Student: The target is the putative septation protein SpoVG, from bacteria: MRITEVKVLPVDGDEKLKAYVTVKLDDCFVIRDMKVIKGTTGFFVAMPAKKMKDGTYRDLVHPLDKPTRQMLEDLVMDEYKKIQPTGHSDTAYSKAV

The starting design is a 63-residue minibinder: GRVMVTAEEMIKFLEDIIDYVSESEREEIEELLEALKSGKLSYAEFPFYDENGNRKVLVVVDQ

Computed backbone of the complex, before any changes:
Amino acid sequence: MRITEVKVLPVDGDEKLKAYVTVKLDDCFVIRDMKVIKGTTGFFVAMPAKKMKDGTYRDLVHPLDKPTRQMLEDLVMDEYKKIQPTGHSDTAYSKAV
Amino acid sequence: GRVMVTAEEMIKFLEDIIDYVSESEREEIEELLEALKSGKLSYAEFPFYDENGNRKVLVVVDQ
């Protein structure tokens, strides 16, 4: 399984929700509604979930093992940091690879 | 990399993200929160991404 595209859509005006993320697998499958969440110490990558009528959340999609989850989260955060100015990377171009 | 934090700081971070975690991870995080709040956890780790987007580990020792 290869992650073939990561698209980050920044969110303004929310203290915790910083972006929605879409990921393509092998150019033939798409995962939508991943999120970048900012806590007080740093960031967390959240998987798509559905809010149930009783207020609980049920996962729609999630990795089944830790290495796969880490790889997916790393790629999401790599893409997120390109759109977040921390110095000089405004010429970063996610399609250039 | 490791980032040393207090139990209170780790609790705050986990509480900030808990509404967004997967159902399978939620039980694990809730157990960690309970242990931290009890004040008798000697060591805890949790992975996160720093302000530069680099993967790191939050670490609590000597609770």

Where do they meet?

Tutor: Every structure and binding outcome here is computed, not measured. The site centres on the target's strands from K35 to A46 and their connecting turn at T40 and T41, flanked by K16, D59 and a helix spanning R69 to K81. The binder's first helix covers the turn and target F44, while its second strand pairs with the backbone of target F43.

Student: Take K to H at position 12 with S to N at position 22. Binder K12 rests on target T40, and S22 grazes target D59 and R69. Will these mutations let the binder engage more strongly?

Tutor: No, less strongly in the prediction, so the start remains the incumbent. The asparagine hydrogen-bonds to target D59, but binder E23 loses its backbone bond to that residue, and the histidine hardly reaches target T40. Either mutation could be responsible.

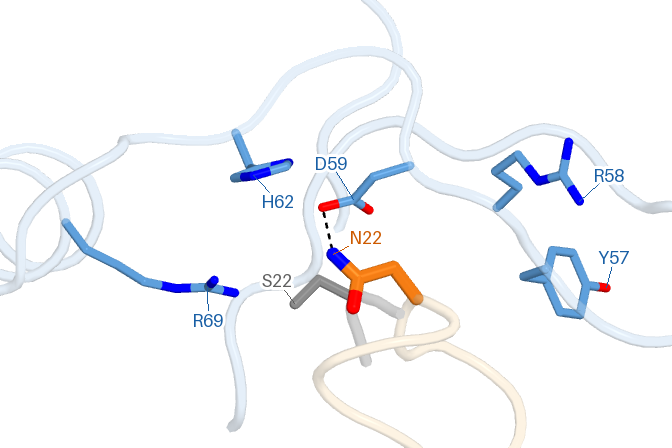
S to N at position 22 near target Y57, D59 and R69, with the old side chain gray, the new one orange and target residues blue. Only one of the repeated predictions is pictured each time, with dashes for its possible hydrogen bonds; the text counts only contacts that most of the models share.

Student: I only have budget for designs that improve binding. Does I to W at position 17 qualify? This first-helix isoleucine lies against target F44.

Tutor: It doesn't; predicted binding goes down. Tryptophan still meets target F44, but the pose shifts. Binder E28 gains a salt bridge to target K66, while binder K12 and F13 lose contacts around the turn. The large ring probably cannot fit without displacing the helix.

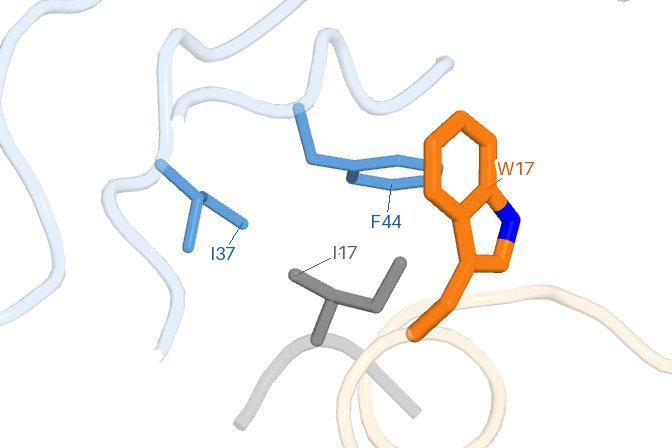
I to W at position 17, beside target I37 and F44.

Student: Next come V to I at position 21 and Y to W at position 49. The loop valine touches target F44. The strand tyrosine pairs backbones with target F43, lies against F43, E73, D74 and M77, and hydrogen-bonds to D74. Is this an improvement over the incumbent?

Tutor: No, it's a predicted step backward. No reliable pose emerges, so contacts cannot explain the result or separate the mutations.

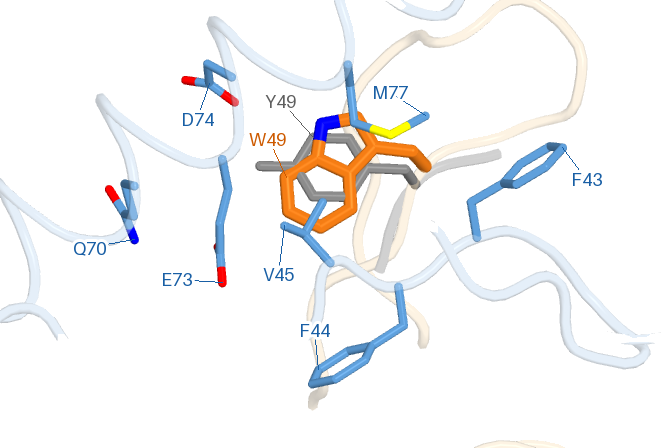
Y to W at position 49, with target F43, E73, D74 and M77.

Student: In the binder's loop, E23 hydrogen-bonds through its backbone to target D59. Does E to G at position 23 make the association less stable?

Tutor: No, the modelled association becomes more stable, and this design becomes the incumbent. Glycine itself only brushes the target, but binder I17 now reaches target I37, binder Y20 reaches target L17, and binder S22 reaches target Y57. Glycine's backbone freedom may let its neighbours settle closer.

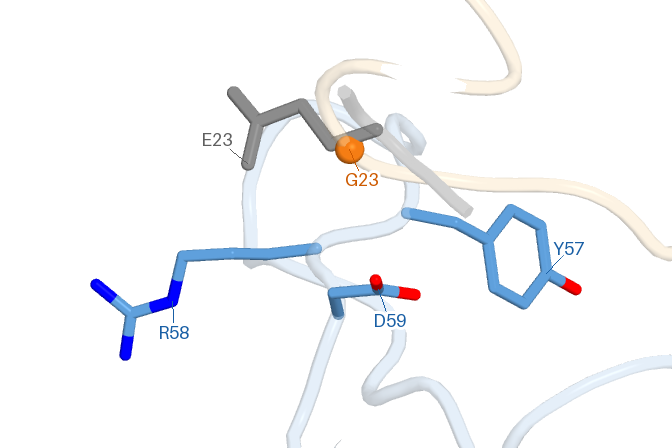
E to G at position 23, near target Y57, R58 and D59.

Student: Is Y to F at position 49 predicted to strengthen or weaken binding? The tyrosine sits between target F43 and the target helix, hydrogen-bonded to D74.

Tutor: Neither; predicted binding stays about the same, and tyrosine is kept. Phenylalanine retains the backbone pairing and contact with target F43, E73 and M77. It lets go of target D74, which gains a salt bridge from binder R55. The hydroxyl seems dispensable.

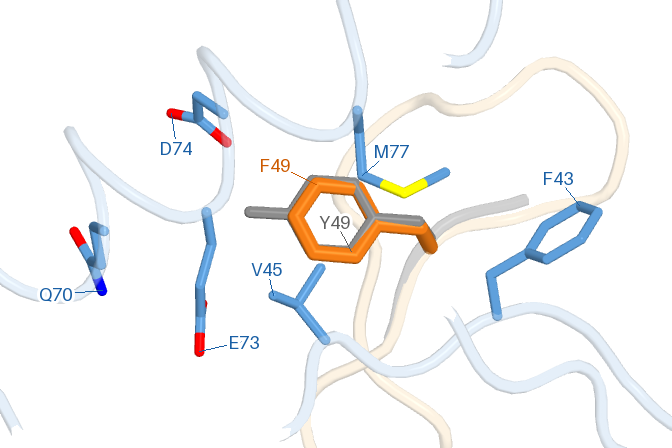
Y to F at position 49, with target F43, E73, D74 and M77.

Student: R55, in the binder's third strand, leans on target Q70 and forms a salt bridge with target E73. Does R to V at position 55 improve complementarity?

Tutor: No, predicted binding worsens greatly. Valine still touches target Q70, but the salt bridge is gone. This acidic face of the target helix probably needs a long, positively charged partner.

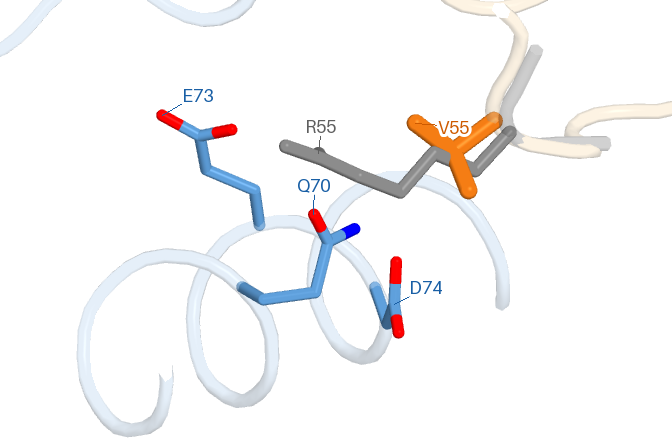
R to V at position 55, facing target Q70, E73 and D74.

Student: F46, in the binder's second strand, contacts target F44. Will F to Y at position 46 make it engage more strongly?

Tutor: No, far less strongly, by prediction. Tyrosine keeps that contact but gains no hydrogen bond to the target, and binder F13 loses target G39. These small changes hardly explain the drop, though burying an unpartnered hydroxyl might.

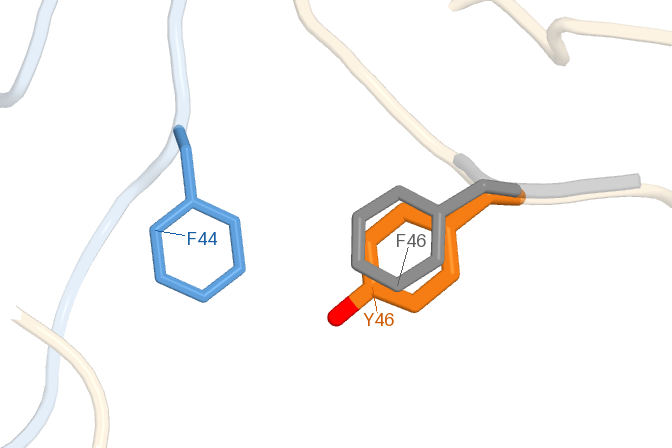
F to Y at position 46, against target F44.

Student: Does Y to L at position 49 qualify for my budget? It replaces the ring touching target F43, E73, D74 and M77.

Tutor: It doesn't; computed binding falls sharply. Leucine keeps the backbone pairing and touches target F43 and M77, but loses E73 and D74. Since phenylalanine is tolerated, the likely need is a flat ring that reaches along the target helix.

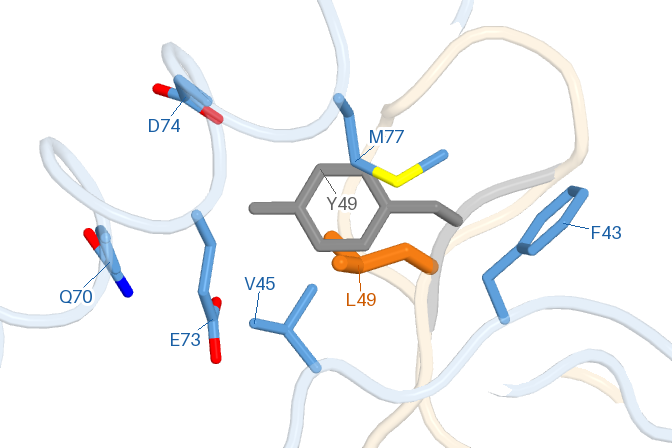
Y to L at position 49, with target F43, E73, D74 and M77.

Student: F13, in the binder's first helix, covers target G39, T41 and G42. Is F to Y at position 13 an improvement over the incumbent?

Tutor: No, it's a large step backward in the prediction. Tyrosine keeps those contacts and adds a hydrogen bond to the backbone of target F43. However, binder F48 loses target G42, and binder E25 comes near the like-charged target E73. The new bond may not repay the cost of stripping water from the hydroxyl and making room for it.

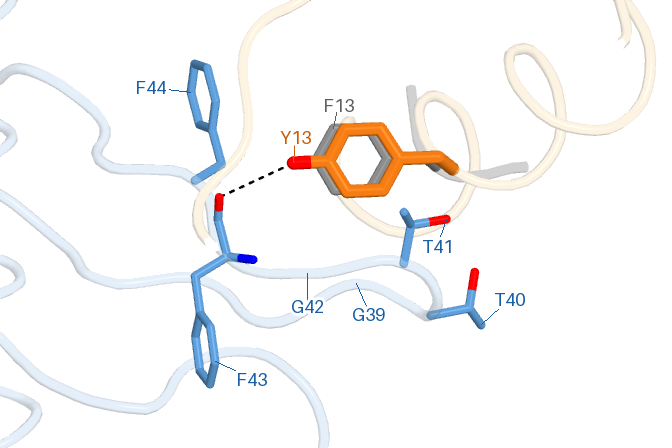
F to Y at position 13, with target G39, T41, G42 and F43.

Student: Binder E51, in a loop, forms a salt bridge with target K38. Should E to Q at position 51 strengthen or weaken binding?

Tutor: Neither; predicted binding is about level, so the incumbent stands. Glutamine only skims target K38 and the turn. The salt bridge apparently contributes little, as is common where water competes for the charges.

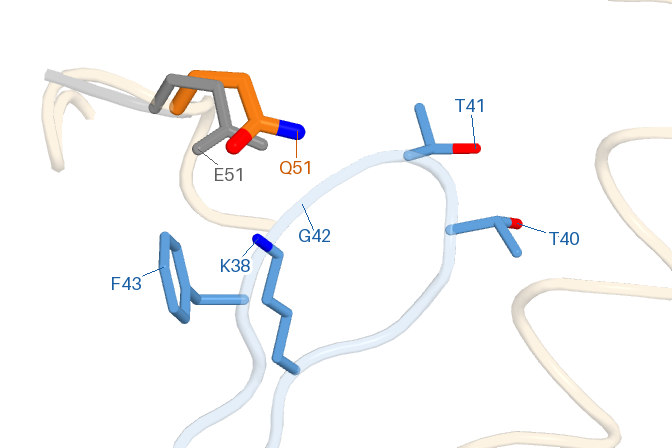
E to Q at position 51, near target K38, T41 and G42.

Student: Does F to W at position 13, replacing the ring over target G39, T41 and G42, make the association less stable?

Tutor: Yes, it is predicted to be less stable, though the loss is milder than with tyrosine. Tryptophan keeps those contacts and adds target F43 and F44, while binder S22 loses target R58. Glycines leave the target's backbone exposed, and a compact, wholly nonpolar ring seems to suit that surface best.

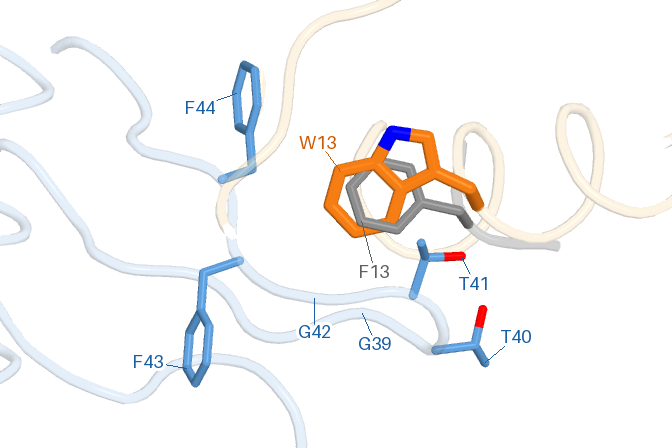
F to W at position 13, with target G39 through F44.

Student: Binder S22 now touches target Y57 and R58 and hydrogen-bonds to target D59. Does S to G at position 22 improve complementarity?

Tutor: Yes, predicted binding improves, giving a new incumbent with glycines at 22 and 23. The new glycine makes only glancing contact, but binder Y20 gains a hydrogen bond to target D14, and the backbone of binder S24 gains one to target D59. Again, a pliable loop probably helps the residues on either side.

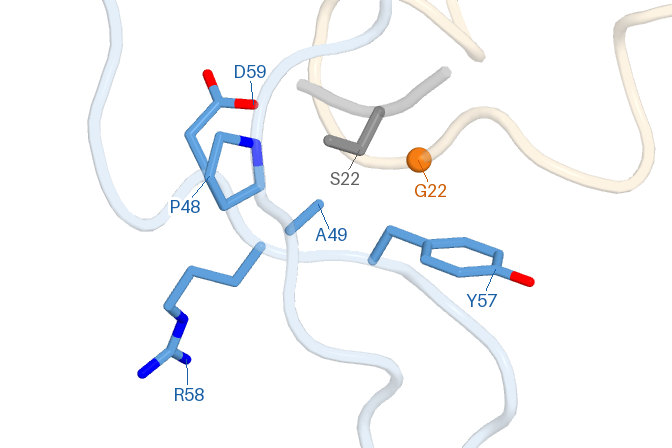
S to G at position 22, near target A49, Y57 and D59.

Student: S24, in the binder's second helix, bonds to target D59 through both backbone and side chain. Will S to T at position 24 give stronger engagement?

Tutor: No, it is expected to engage about as strongly, so serine stays. Threonine makes the same bonds, presumably because it also offers a hydroxyl. A salt bridge between binder E51 and target K38 reappears without evident benefit.

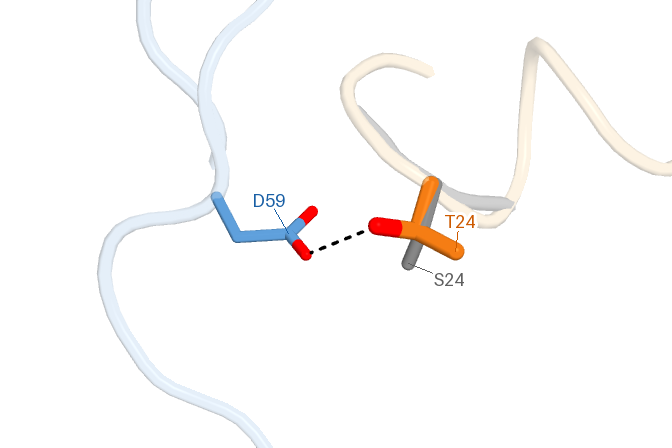
S to T at position 24, beside target D59.

Student: Does V to K at position 21 with Y to I at position 49 earn a place in my budget? The valine touches target F44, and the tyrosine spans target F43, E73, D74 and M77.

Tutor: It doesn't; predicted binding drops steeply, and there is no trustworthy pose to inspect. A charge beside target F44 and the loss of the ring are both plausible causes, but neither is isolated.

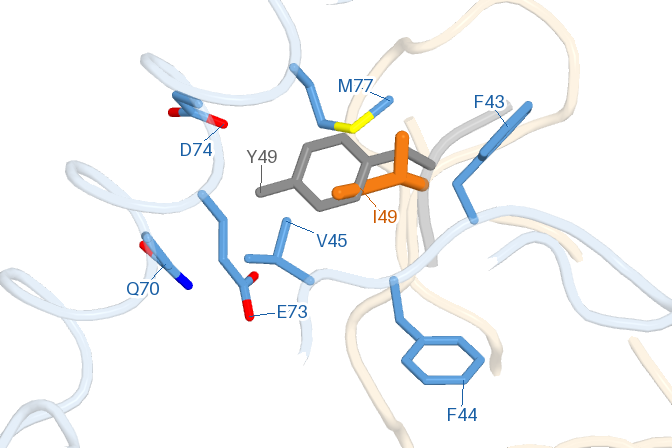
Y to I at position 49, with target F43, E73, D74 and M77.

Student: Consider Y to F at position 49 with E to L at position 51. The tyrosine has those same neighbours, while the glutamate now only brushes target F43. Is this an improvement over the incumbent?

Tutor: Yes, a predicted improvement, and both mutations carry forward. Phenylalanine keeps the backbone pairing and packing, without the hydrogen bonds to target D74, and leucine settles on target T41 and G42. Binder E25 also no longer sits near the like charge of target E73. Phenylalanine alone is neutral in an earlier design, which suggests that leucine's nonpolar contact helps, but the gain belongs to the pair.

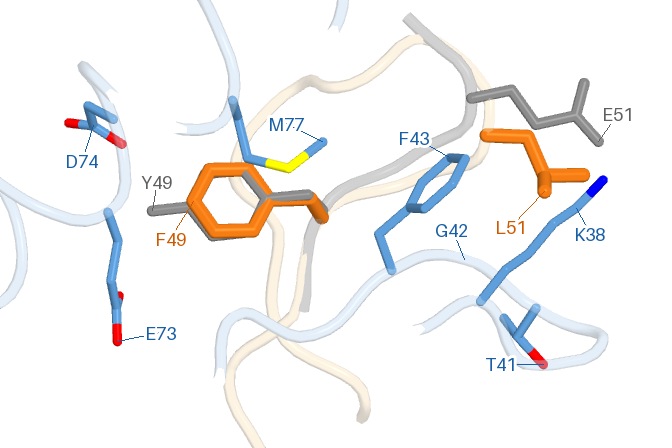
Y to F at position 49 and E to L at position 51, with target T41, G42, F43 and M77.

Student: E25, in the binder's second helix, touches target F44 and M47, bonds to that methionine's backbone and forms a salt bridge with target R69. Does E to D at position 25 destabilize the association?

Tutor: No, computed stability is about the same, and glutamate stays. The shorter aspartate loses target M47 but keeps target F44 and the salt bridge, so the extra reach seems unnecessary.

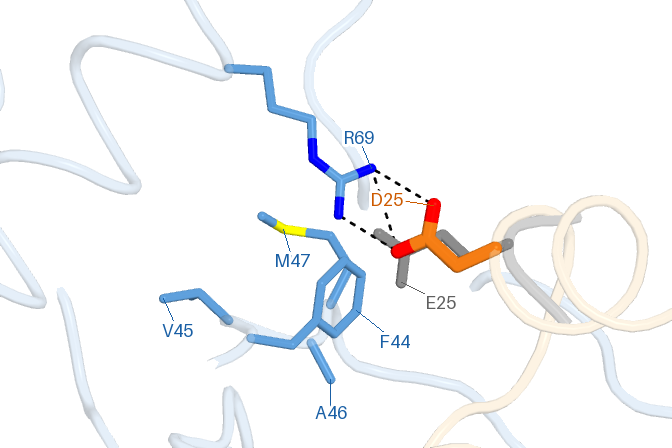
E to D at position 25, near target F44, M47 and R69.

Student: Is I to V at position 17 with F to I at position 49 predicted to strengthen or weaken binding? Binder I17 contacts target I37 and F44, and binder F49 contacts target F43, E73, D74 and M77.

Tutor: It is predicted to weaken it greatly. Valine keeps the same partners, while the new isoleucine keeps the backbone pairing but loses target E73 and D74. That echoes leucine at 49 and points toward the missing ring, although the smaller valine may contribute.

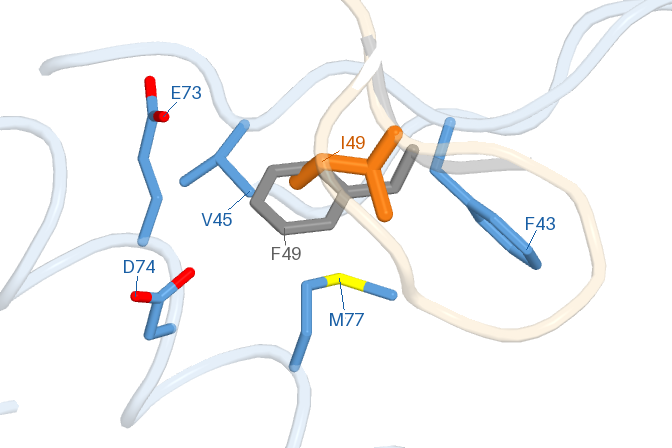
F to I at position 49, with target F43, E73, D74 and M77.

Student: Does Y to F at position 20 with V to L at position 21 improve complementarity? The tyrosine hydrogen-bonds to target D14 and lies against target D14, K16, L17 and I37. The valine touches target F44.

Tutor: No, modelled binding is much worse. Phenylalanine loses target D14 entirely. Leucine adds target A46, but binder E25 loses target M47 and binder F13 loses target T41. The missing hydroxyl, crowding by leucine, or both could be responsible.

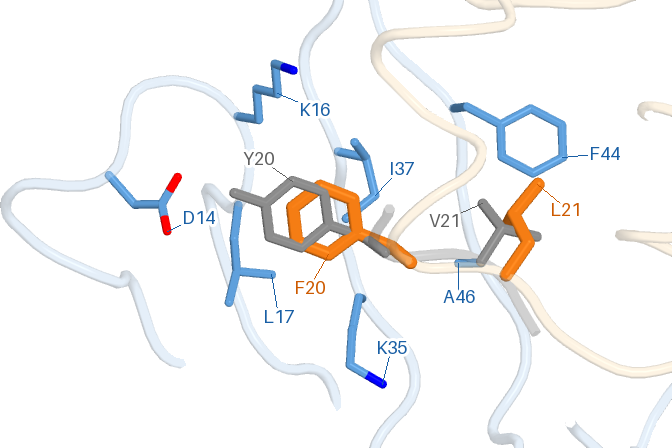
Y to F at position 20 and V to L at position 21, with target D14, I37, F44 and A46.

Student: Which design comes out best overall?

Tutor: The one combining S to G at position 22, E to G at position 23, Y to F at position 49 and E to L at position 51. It is predicted to bind far better than the start, with a confidently modelled interface: GRVMVTAEEMIKFLEDIIDYVGGSEREEIEELLEALKSGKLSYAEFPFFDLNGNRKVLVVVDQ

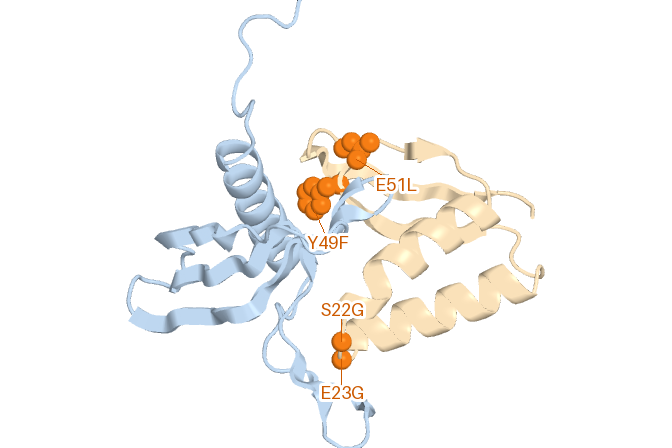
The final complex, with the target pale blue, the binder pale orange and the side chains that differ from the start as orange spheres.

Student: So what does this target want from a binder?

Tutor: The predictions favor a closely fitted nonpolar core, with binder F13, F48 and L51 over the target's turn, and binder I17, V21 and F46 around target F44. At binder position 49 they favor phenylalanine or tyrosine, paired with the backbone of target F43 and reaching the target helix.

Around that core, they favor arginine at binder position 55 facing target E73 and D74, and glycines at binder positions 22 and 23. Serine or threonine at 24 suits target D59, and either acidic residue at 25 suits target R69. Tyrosine at 20, bonded to target D14, looks worth keeping.

They disfavor tyrosine at binder positions 13 and 46, tryptophan at 13 and 17, aliphatic side chains at 49, and valine at 55. Every design that changes binder V21 also fares worse, though always alongside another mutation.